User: The target is an iron-sulfur cluster assembly accessory protein from Pseudomonadota: MFTVTPAAAEQIIKSAREGQMEGMPLRIAARRETDGSIQYAMGFADETTENDLTFSESGVTIVIAPSSIDLLNGCTLDYVQLDDGEYNFIFLNPNDPNYTPPPADDSGTEHAL
The starting antibody Fv is: VH: QVQLVQSGAEVKKPGASVKVSCKAFGYNSMFQSIHWVRQAPGQGLEWVGWIKPLLGDTNYAQKFQGRVTMTRDTSISTAYMELSRLRSDDTAVYYCARRDLDNLNSYIWGQGTMVTVSS VL: DIQMTQSPSSVSASVGDRVTIACRASESIGSFLNWYQQRPGKAPQLLIYAASKLASGVPSRFSGSGSGTDFTLTINSLQPEDFATYYCQQRGSKSATFGGGTKLEIK

Structure prediction before any mutation:
Amino acid sequence: MFTVTPAAAEQIIKSAREGQMEGMPLRIAARRETDGSIQYAMGFADETTENDLTFSESGVTIVIAPSSIDLLNGCTLDYVQLDDGEYNFIFLNPNDPNYTPPPADDSGTEHAL
Amino acid sequence: QVQLVQSGAEVKKPGASVKVSCKAFGYNSMFQSIHWVRQAPGQGLEWVGWIKPLLGDTNYAQKFQGRVTMTRDTSISTAYMELSRLRSDDTAVYYCARRDLDNLNSYIWGQGTMVTVSS
Amino acid sequence: DIQMTQSPSSVSASVGDRVTIACRASESIGSFLNWYQQRPGKAPQLLIYAASKLASGVPSRFSGSGSGTDFTLTINSLQPEDFATYYCQQRGSKSATFGGGTKLEIK
Repeated sequence: MFTVTPAAAEQIIKSAREGQMEGMPLRIAARRETDGSIQYAMGFADETTENDLTFSESGVTIVIAPSSIDLLNGCTLDYVQLDDGEYNFIFLNPNDPNYTPPPADDSGTEHAL
Repeated sequence: QVQLVQSGAEVKKPGASVKVSCKAFGYNSMFQSIHWVRQAPGQGLEWVGWIKPLLGDTNYAQKFQGRVTMTRDTSISTAYMELSRLRSDDTAVYYCARRDLDNLNSYIWGQGTMVTVSS
Repeated sequence: DIQMTQSPSSVSASVGDRVTIACRASESIGSFLNWYQQRPGKAPQLLIYAASKLASGVPSRFSGSGSGTDFTLTINSLQPEDFATYYCQQRGSKSATFGGGTKLEIK
């Protein structure tokens, strides 16, 4: 299942409001590259197809094309301050060879807030 | 893999403008900043500014405020940097760069665009 | 904008040497400082982020230290591929200004 944290949802909703895109679904895509890494895409889109996985989470409508569903299964979209100070969306994806799981003693703090 | 491909070299006269493009091939994000950095021949790196594609919001280095305009066309995954009132010390290679979404501690750089300003 | 002062502007060294490069910010930037390596004719490559953390694939002979206004890049046991120009970059504000660079040349 693909999950969106409250922090990510809040930022998506804010960005949609500021961009006059309220109510537009957020399309998320993933593609495995030849070296095994995963490339991601995300953006607001107003088109869906009948086979898209569509669901709502924290007031955000998420759309995932069939080709991306397996690659995004178990992935969490979060919005955090990176170590260099910039806030960014991150993909916490167990299917990604570059994935580093969160420390066990850090559970819930950044993701809940 | 994601690749940033920039427009070709430009030769301009003083007082003209130049517009450099940076197209993302591969998956991209509307939320990801695109940075512009230049390097004059034999000189160091100089940050020009950034643009965020979703809203088109920008932040320019103070040195370029009033002369640089960064825009984008999200339908073709392309960012632009336009520098006006060119002078000879604007001669440089202009790079675009963005954070790798798969490795957020890494940047993907375009190949650079040489802009030459000569009398 | 935050100004970054980098020293020395150039250094000559031999393979196997230890080299230290300094970077000073005009105001505190915490640990929000990056180091880049640039080889001739190539785009810059990230070496160190957050003042001291190695970017993916960077050899352990590279290290960074410092916080606030004073930062250091250290290269232990120089290799032939390390002869390049090194830049610091601040990320402690909305801007991303660079230091003036340090050219590392073979002696």
Where does it sit on the target?

Expert: Every structure and binding outcome here is predicted, and none is measured. Binder residues carry VH or VL, other residues are the target's, and numbering runs sequentially along each chain.

The Fv sits on an acidic loop and its flanking strands. VH R99 packs on L82 and forms a salt bridge with D84, VL R91 pairs with D84 and E86, and VH S33 hydrogen-bonds to E86. VL F32 lies against D83, D84 and G85, and VL Y49 against D83. Each step is made from the best design so far, called the reference, and compared with it.

User: Verdict on VH S29F/VL F32R?

Expert: Detrimental, as predicted. VH S29 in CDR-H1 has no steady target contact, while VL F32 in CDR-L1 covers the acidic loop. The variant cannot be placed confidently. Losing the VL ring may be the cost, but the substitutions are not separated.

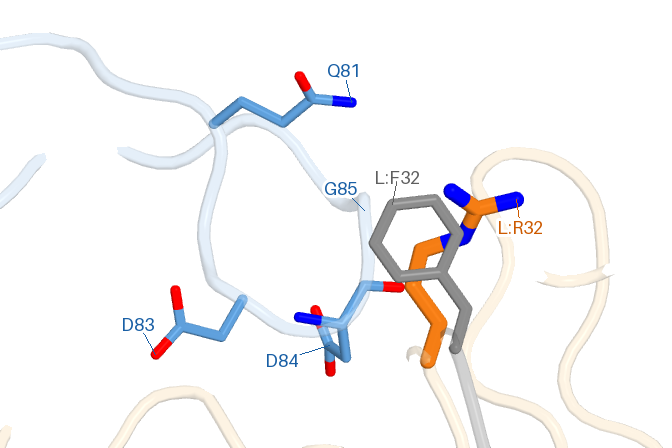
VL F32R overlaid on the reference pose near D83, D84 and G85, with the old side chain gray, the new one orange and target residues blue. The close-ups each come from a single predicted structure, whose polar contacts are dashed; the text goes by what most predictions agree on, which may be fewer bonds.

User: Does VH R99W improve binding to the target?

Expert: No, it makes predicted binding worse. This CDR-H3 arginine rests on L82 and pairs with D84. No reliable pose emerges for tryptophan, whose neutral ring presumably cannot make up for the salt bridge.

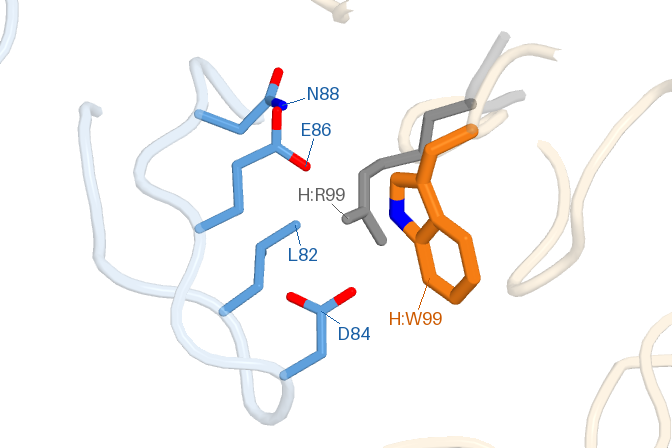
VH R99W overlaid on the reference pose near L82, D84 and E86.

User: Tell me whether VL F32H improves affinity.

Expert: No, predicted affinity drops. Histidine keeps a ring, but a smaller, more polar one that may cover D83 to G85 less well. Its own contacts are uncertain.

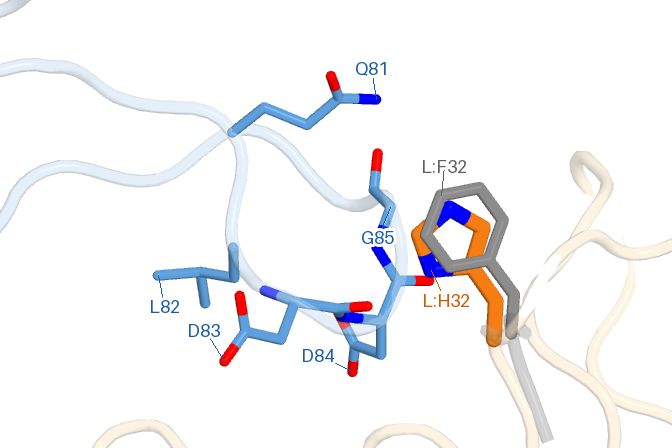
VL F32H overlaid on the reference pose beside D83, D84 and G85.

User: Is VH Y107W worth synthesizing for tighter binding?

Expert: No, it is expected to bind worse. VH Y107 in CDR-H3 only grazes D84 and E86, and the variant has no dependable pose. Tryptophan may be too bulky here, though such faint contacts do not explain the result.

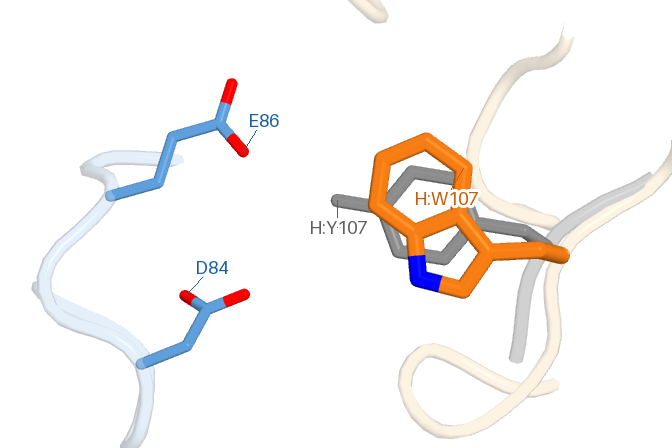
VH Y107W overlaid on the reference pose near D84 and E86.

User: Any binding benefit from VH M30I/VL F32Q?

Expert: None, it is a predicted liability. VH M30 in CDR-H1 makes no lasting contact, whereas VL F32Q removes the aromatic face against the acidic loop. With the variant's placement unresolved, this step cannot apportion the loss.

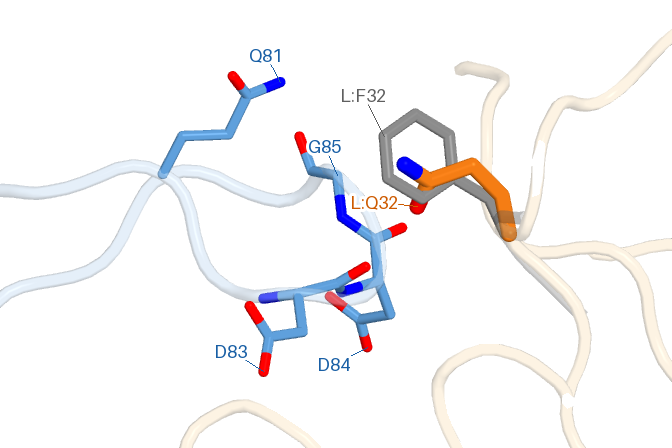
VL F32Q overlaid on the reference pose near D83, D84 and G85.

User: Verdict on VH M30I/VH R99Y?

Expert: Detrimental in the prediction. VH M30 has no steady contact to lose, but tyrosine cannot reproduce the salt bridge from VH R99 to D84. That is a plausible cause, although the substitutions come together and the new pose is uncertain.

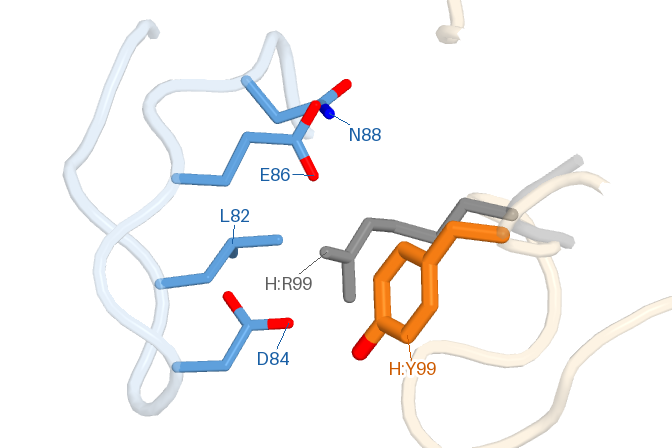
VH R99Y overlaid on the reference pose beside L82, D84 and E86.

User: Does VH R99S improve binding?

Expert: No, modelled binding is worse, and no pose is trustworthy. Serine lacks both the reach toward L82 and the charge for D84. Since small and large neutral replacements all fare worse, arginine's charge probably matters.

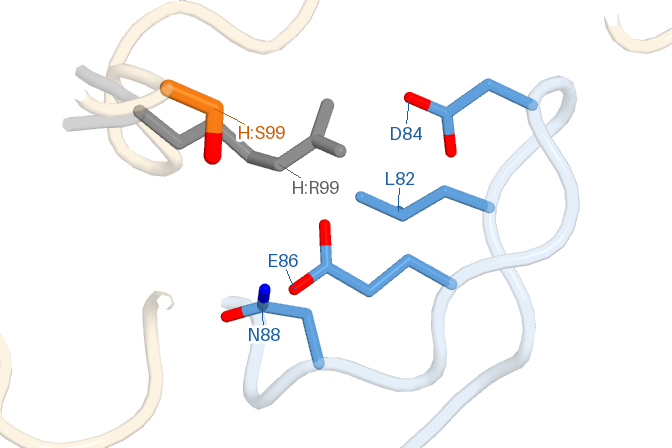
VH R99S overlaid on the reference pose near L82, D84 and E86.

User: Can you say whether VL F32Q alone improves affinity?

Expert: No, computed affinity drops, so this substitution is harmful even without VH M30I. Glutamine's contacts cannot be assigned. Together with arginine and histidine, it suggests that the loop at D83 to G85 prefers a flat, nonpolar partner here despite its acidity.

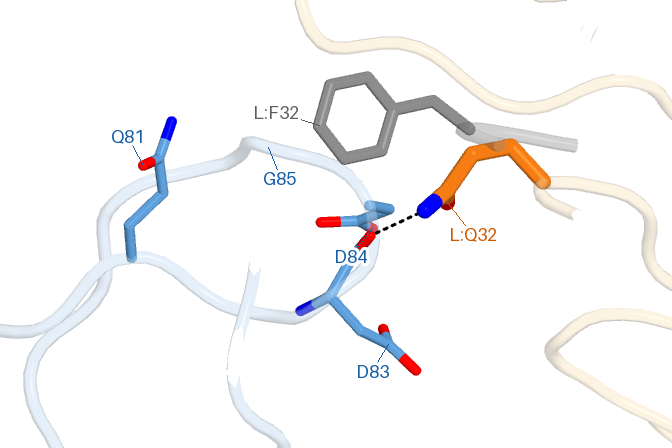
VL F32Q with target residues Q81, D83, D84 and G85.

User: Is VL K53D worth making if I want tighter binding?

Expert: No, it is predicted to bind worse. VL K53 in CDR-L2 lies near D83 without steadily touching it. The variant has no clear pose, but an added carboxylate may be repelled by the acidic loop.

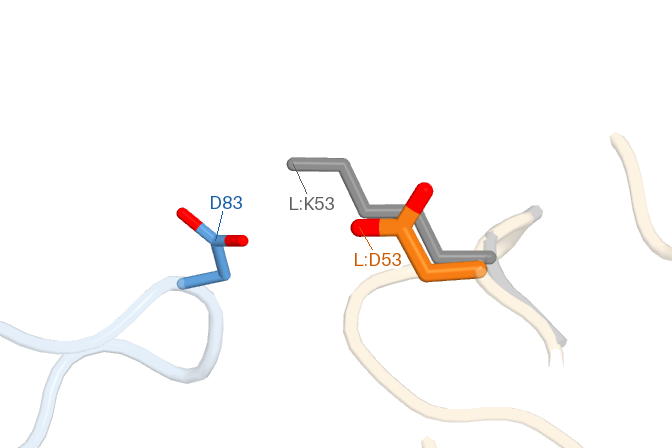
VL K53D overlaid on the reference pose near D83.

User: Any benefit from VH M30W/VL K53Y?

Expert: None, the pair is a computed liability. Neither original residue holds a steady contact, and the variant cannot be positioned reliably, so contacts offer no explanation. Losing positive charge near D83 is one possibility that also fits VL K53D.

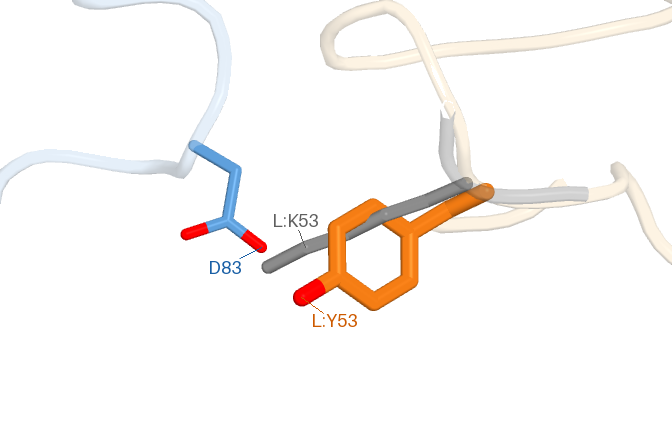
VL K53Y overlaid on the reference pose beside D83.

User: Verdict on VH Y27K/VL R91N?

Expert: Predicted to be detrimental. VH Y27 in CDR-H1 has no stable contact in the reference, while VL R91 in CDR-L3 forms salt bridges with D84 and E86. Neutral asparagine cannot keep those, which may explain the loss, but the new pose is unclear and either substitution could contribute.

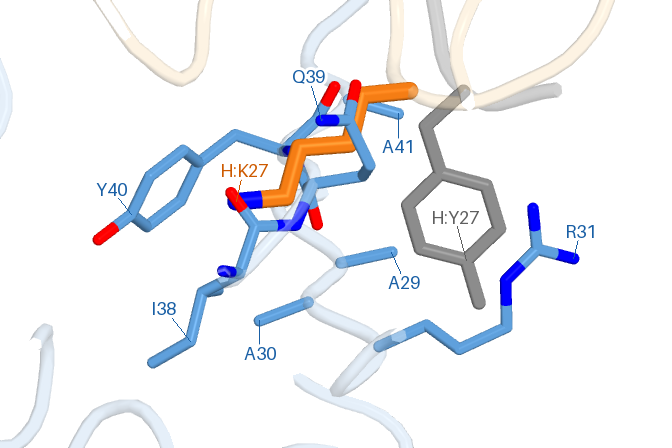
VH Y27K overlaid on the reference pose near A29, A30, R31 and Q39.

User: Does VH M30I/VH D102N improve binding?

Expert: No, predicted binding worsens. VH M30 is not steadily engaged, and VH D102 in CDR-H3 merely brushes N98. The variant gives no convincing pose, and these contacts leave the drop unexplained.

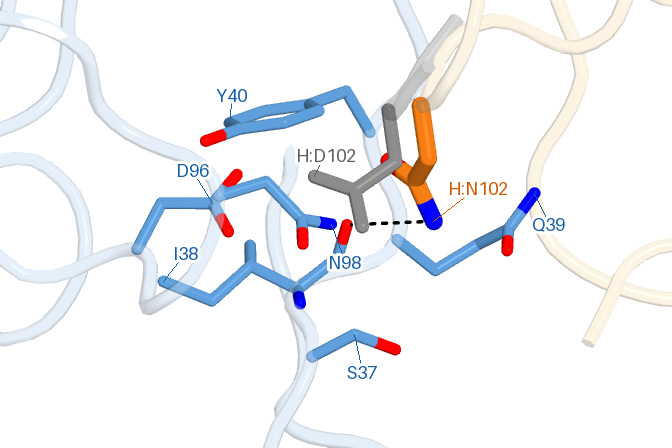
VH D102N with target residues Q39, Y40, D96 and N98.

User: Tell me whether VH L101F/VH D102G improves affinity.

Expert: No, predicted affinity is about steady. VH L101 has no consistent contact, whereas the phenylalanine packs against Y40, M42 and F91. VH G102 turns a faint touch on N98 into a backbone hydrogen bond, the pose shifts, and VH D100 gains a hydrogen bond to Q39. The new contacts bring no clear advantage, so the starting design remains the reference.

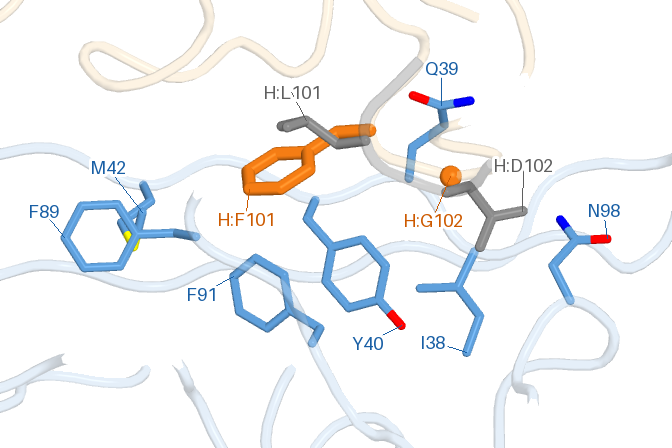
VH L101F/VH D102G with target residues Y40, M42, F91 and N98.

User: Is VH L55N/VH D102R worth synthesizing for tighter binding?

Expert: Yes, likely so: predicted binding is far better, and this becomes the reference. In CDR-H2, VH L55 only skims S15, while asparagine packs against the helix residue E18 and hydrogen-bonds to it. VH R102 lies against Q39 and makes a backbone hydrogen bond to N98, which the aspartate hardly reaches. The pose shifts, and VH S33 loses its bond to E86. An amide donor suits glutamate, and arginine may suit this acidic target, but neither substitution can take the credit alone.

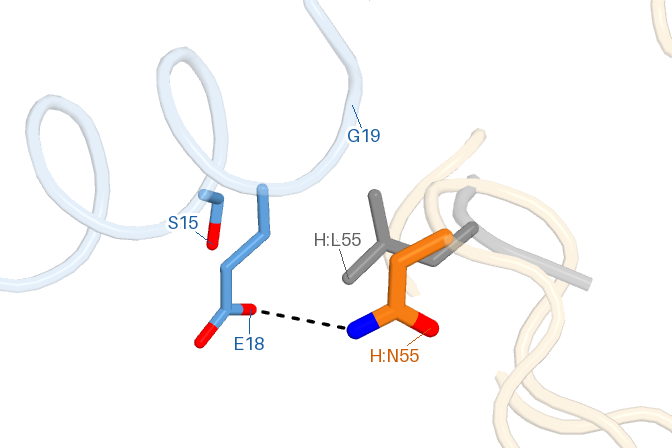
VH L55N with target residues S15, E18 and G19.

User: Any binding benefit from VH R102E?

Expert: None, it is a modelled liability. Glutamate rests on I38 and gives up arginine's contacts with Q39 and N98. This suggests that arginine contributes through its reach, its charge or both, and it stays in the reference.

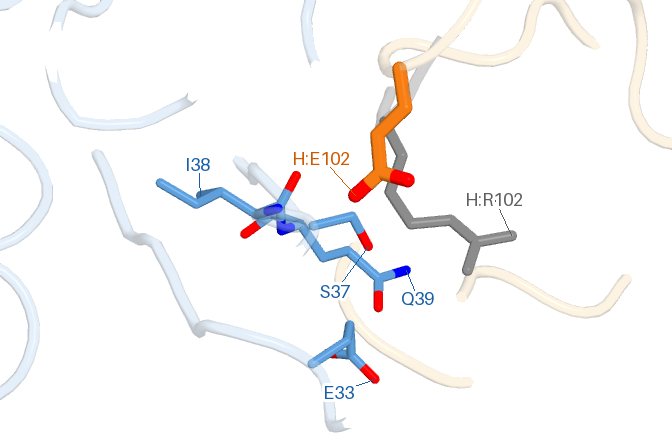
VH R102E with target residues E33, S37, I38 and Q39.

User: Verdict on VH F31I?

Expert: Detrimental, by prediction. In the reference, VH F31 of CDR-H1 nestles among S15, L26, M42, F44 and F89, a largely hydrophobic pocket between helix and strands. Isoleucine instead meets Y40, M42 and F91 in a shifted pose. VH L54 picks up M42 and F89, and VH N55 picks up S15, but VH Y27 loses its packing on A29, A30 and R31. The aromatic ring probably fills the pocket in a way that keeps the whole loop seated.

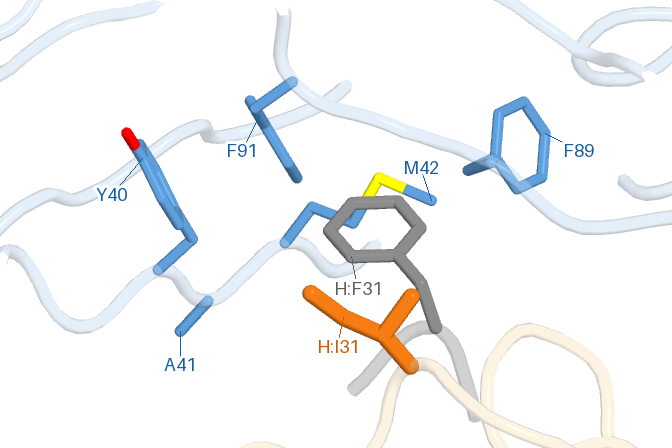
VH F31I near Y40, M42, F89 and F91, with the reference binder overlaid on the new pose.

User: Does VH L54Y improve binding to the target?

Expert: Yes, predicted binding improves, and the substitution joins the reference. The CDR-H2 leucine touches S15, M21 and F44. Tyrosine keeps S15 and trades the others for a hydrogen bond to E18. A side chain that can both pack and donate a hydrogen bond seems to suit this polar face of the helix.

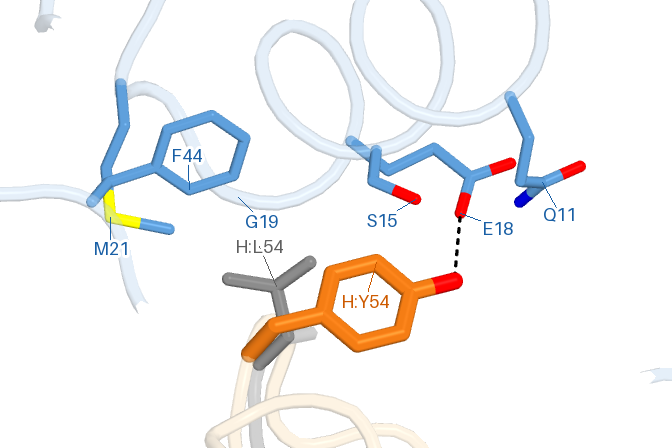
VH L54Y with target residues S15, E18, M21 and F44.

User: Can you say whether VH N28T/VH L101T improves affinity?

Expert: Yes, computed affinity improves, and both are carried forward. VH T28 keeps the asparagine's backbone-to-backbone hydrogen bond with M42. VH L101 scarcely meets Q39 and Y40, whereas threonine hydrogen-bonds to Q39 and the Y40 backbone and packs on Y40. VH D100 also gains a hydrogen bond to Q39, while VH Q32 loses its bond to N88. The small hydroxyl side chain plausibly fits this strand better, though the substitutions are not tested separately.

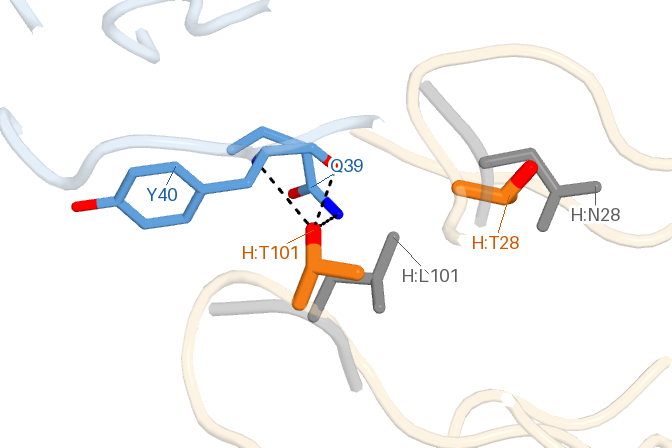
VH N28T/VH L101T with target residues Q39 and Y40.

User: Which design is best overall?

Expert: The one carrying VH N28T/L54Y/L55N/L101T/D102R, with VL unchanged. Its predicted binding is far better than the start's, and its interface is modelled with confidence.

Its sequence is: VH: QVQLVQSGAEVKKPGASVKVSCKAFGYTSMFQSIHWVRQAPGQGLEWVGWIKPYNGDTNYAQKFQGRVTMTRDTSISTAYMELSRLRSDDTAVYYCARRDTRNLNSYIWGQGTMVTVSS VL: DIQMTQSPSSVSASVGDRVTIACRASESIGSFLNWYQQRPGKAPQLLIYAASKLASGVPSRFSGSGSGTDFTLTINSLQPEDFATYYCQQRGSKSATFGGGTKLEIK

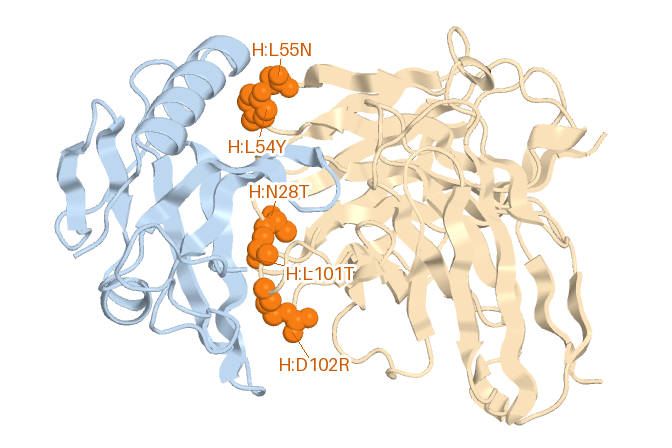
The whole final complex, with the target pale blue, the binder pale orange and side chains that differ from the start as orange spheres.

User: What does this target want from a binder?

Expert: At the acidic loop, the predictions favor positive charge alongside aromatic packing. VH R99 and VL R91 pair with D84 and E86, VL K53 pairs with D83, and VL F32 covers the loop.

Along the strands, they favor aromatic anchors, with VH F31 in the hydrophobic pocket and VH Y27 across A29 to R31, while the backbones of VH T28 and VH M30 hydrogen-bond with M42. Around these, they favor hydrogen-bond donors: VH Y54 and VH N55 for E18, a small hydroxyl at VH T101 for Q39 and Y40, and VH R102 for Q39 plus a salt bridge with D35.

They disfavor neutral replacements for VH R99, polar ones for VL F32, acidic residues at VL 53 or VH 102, isoleucine at VH 31 and tryptophan at VH 107.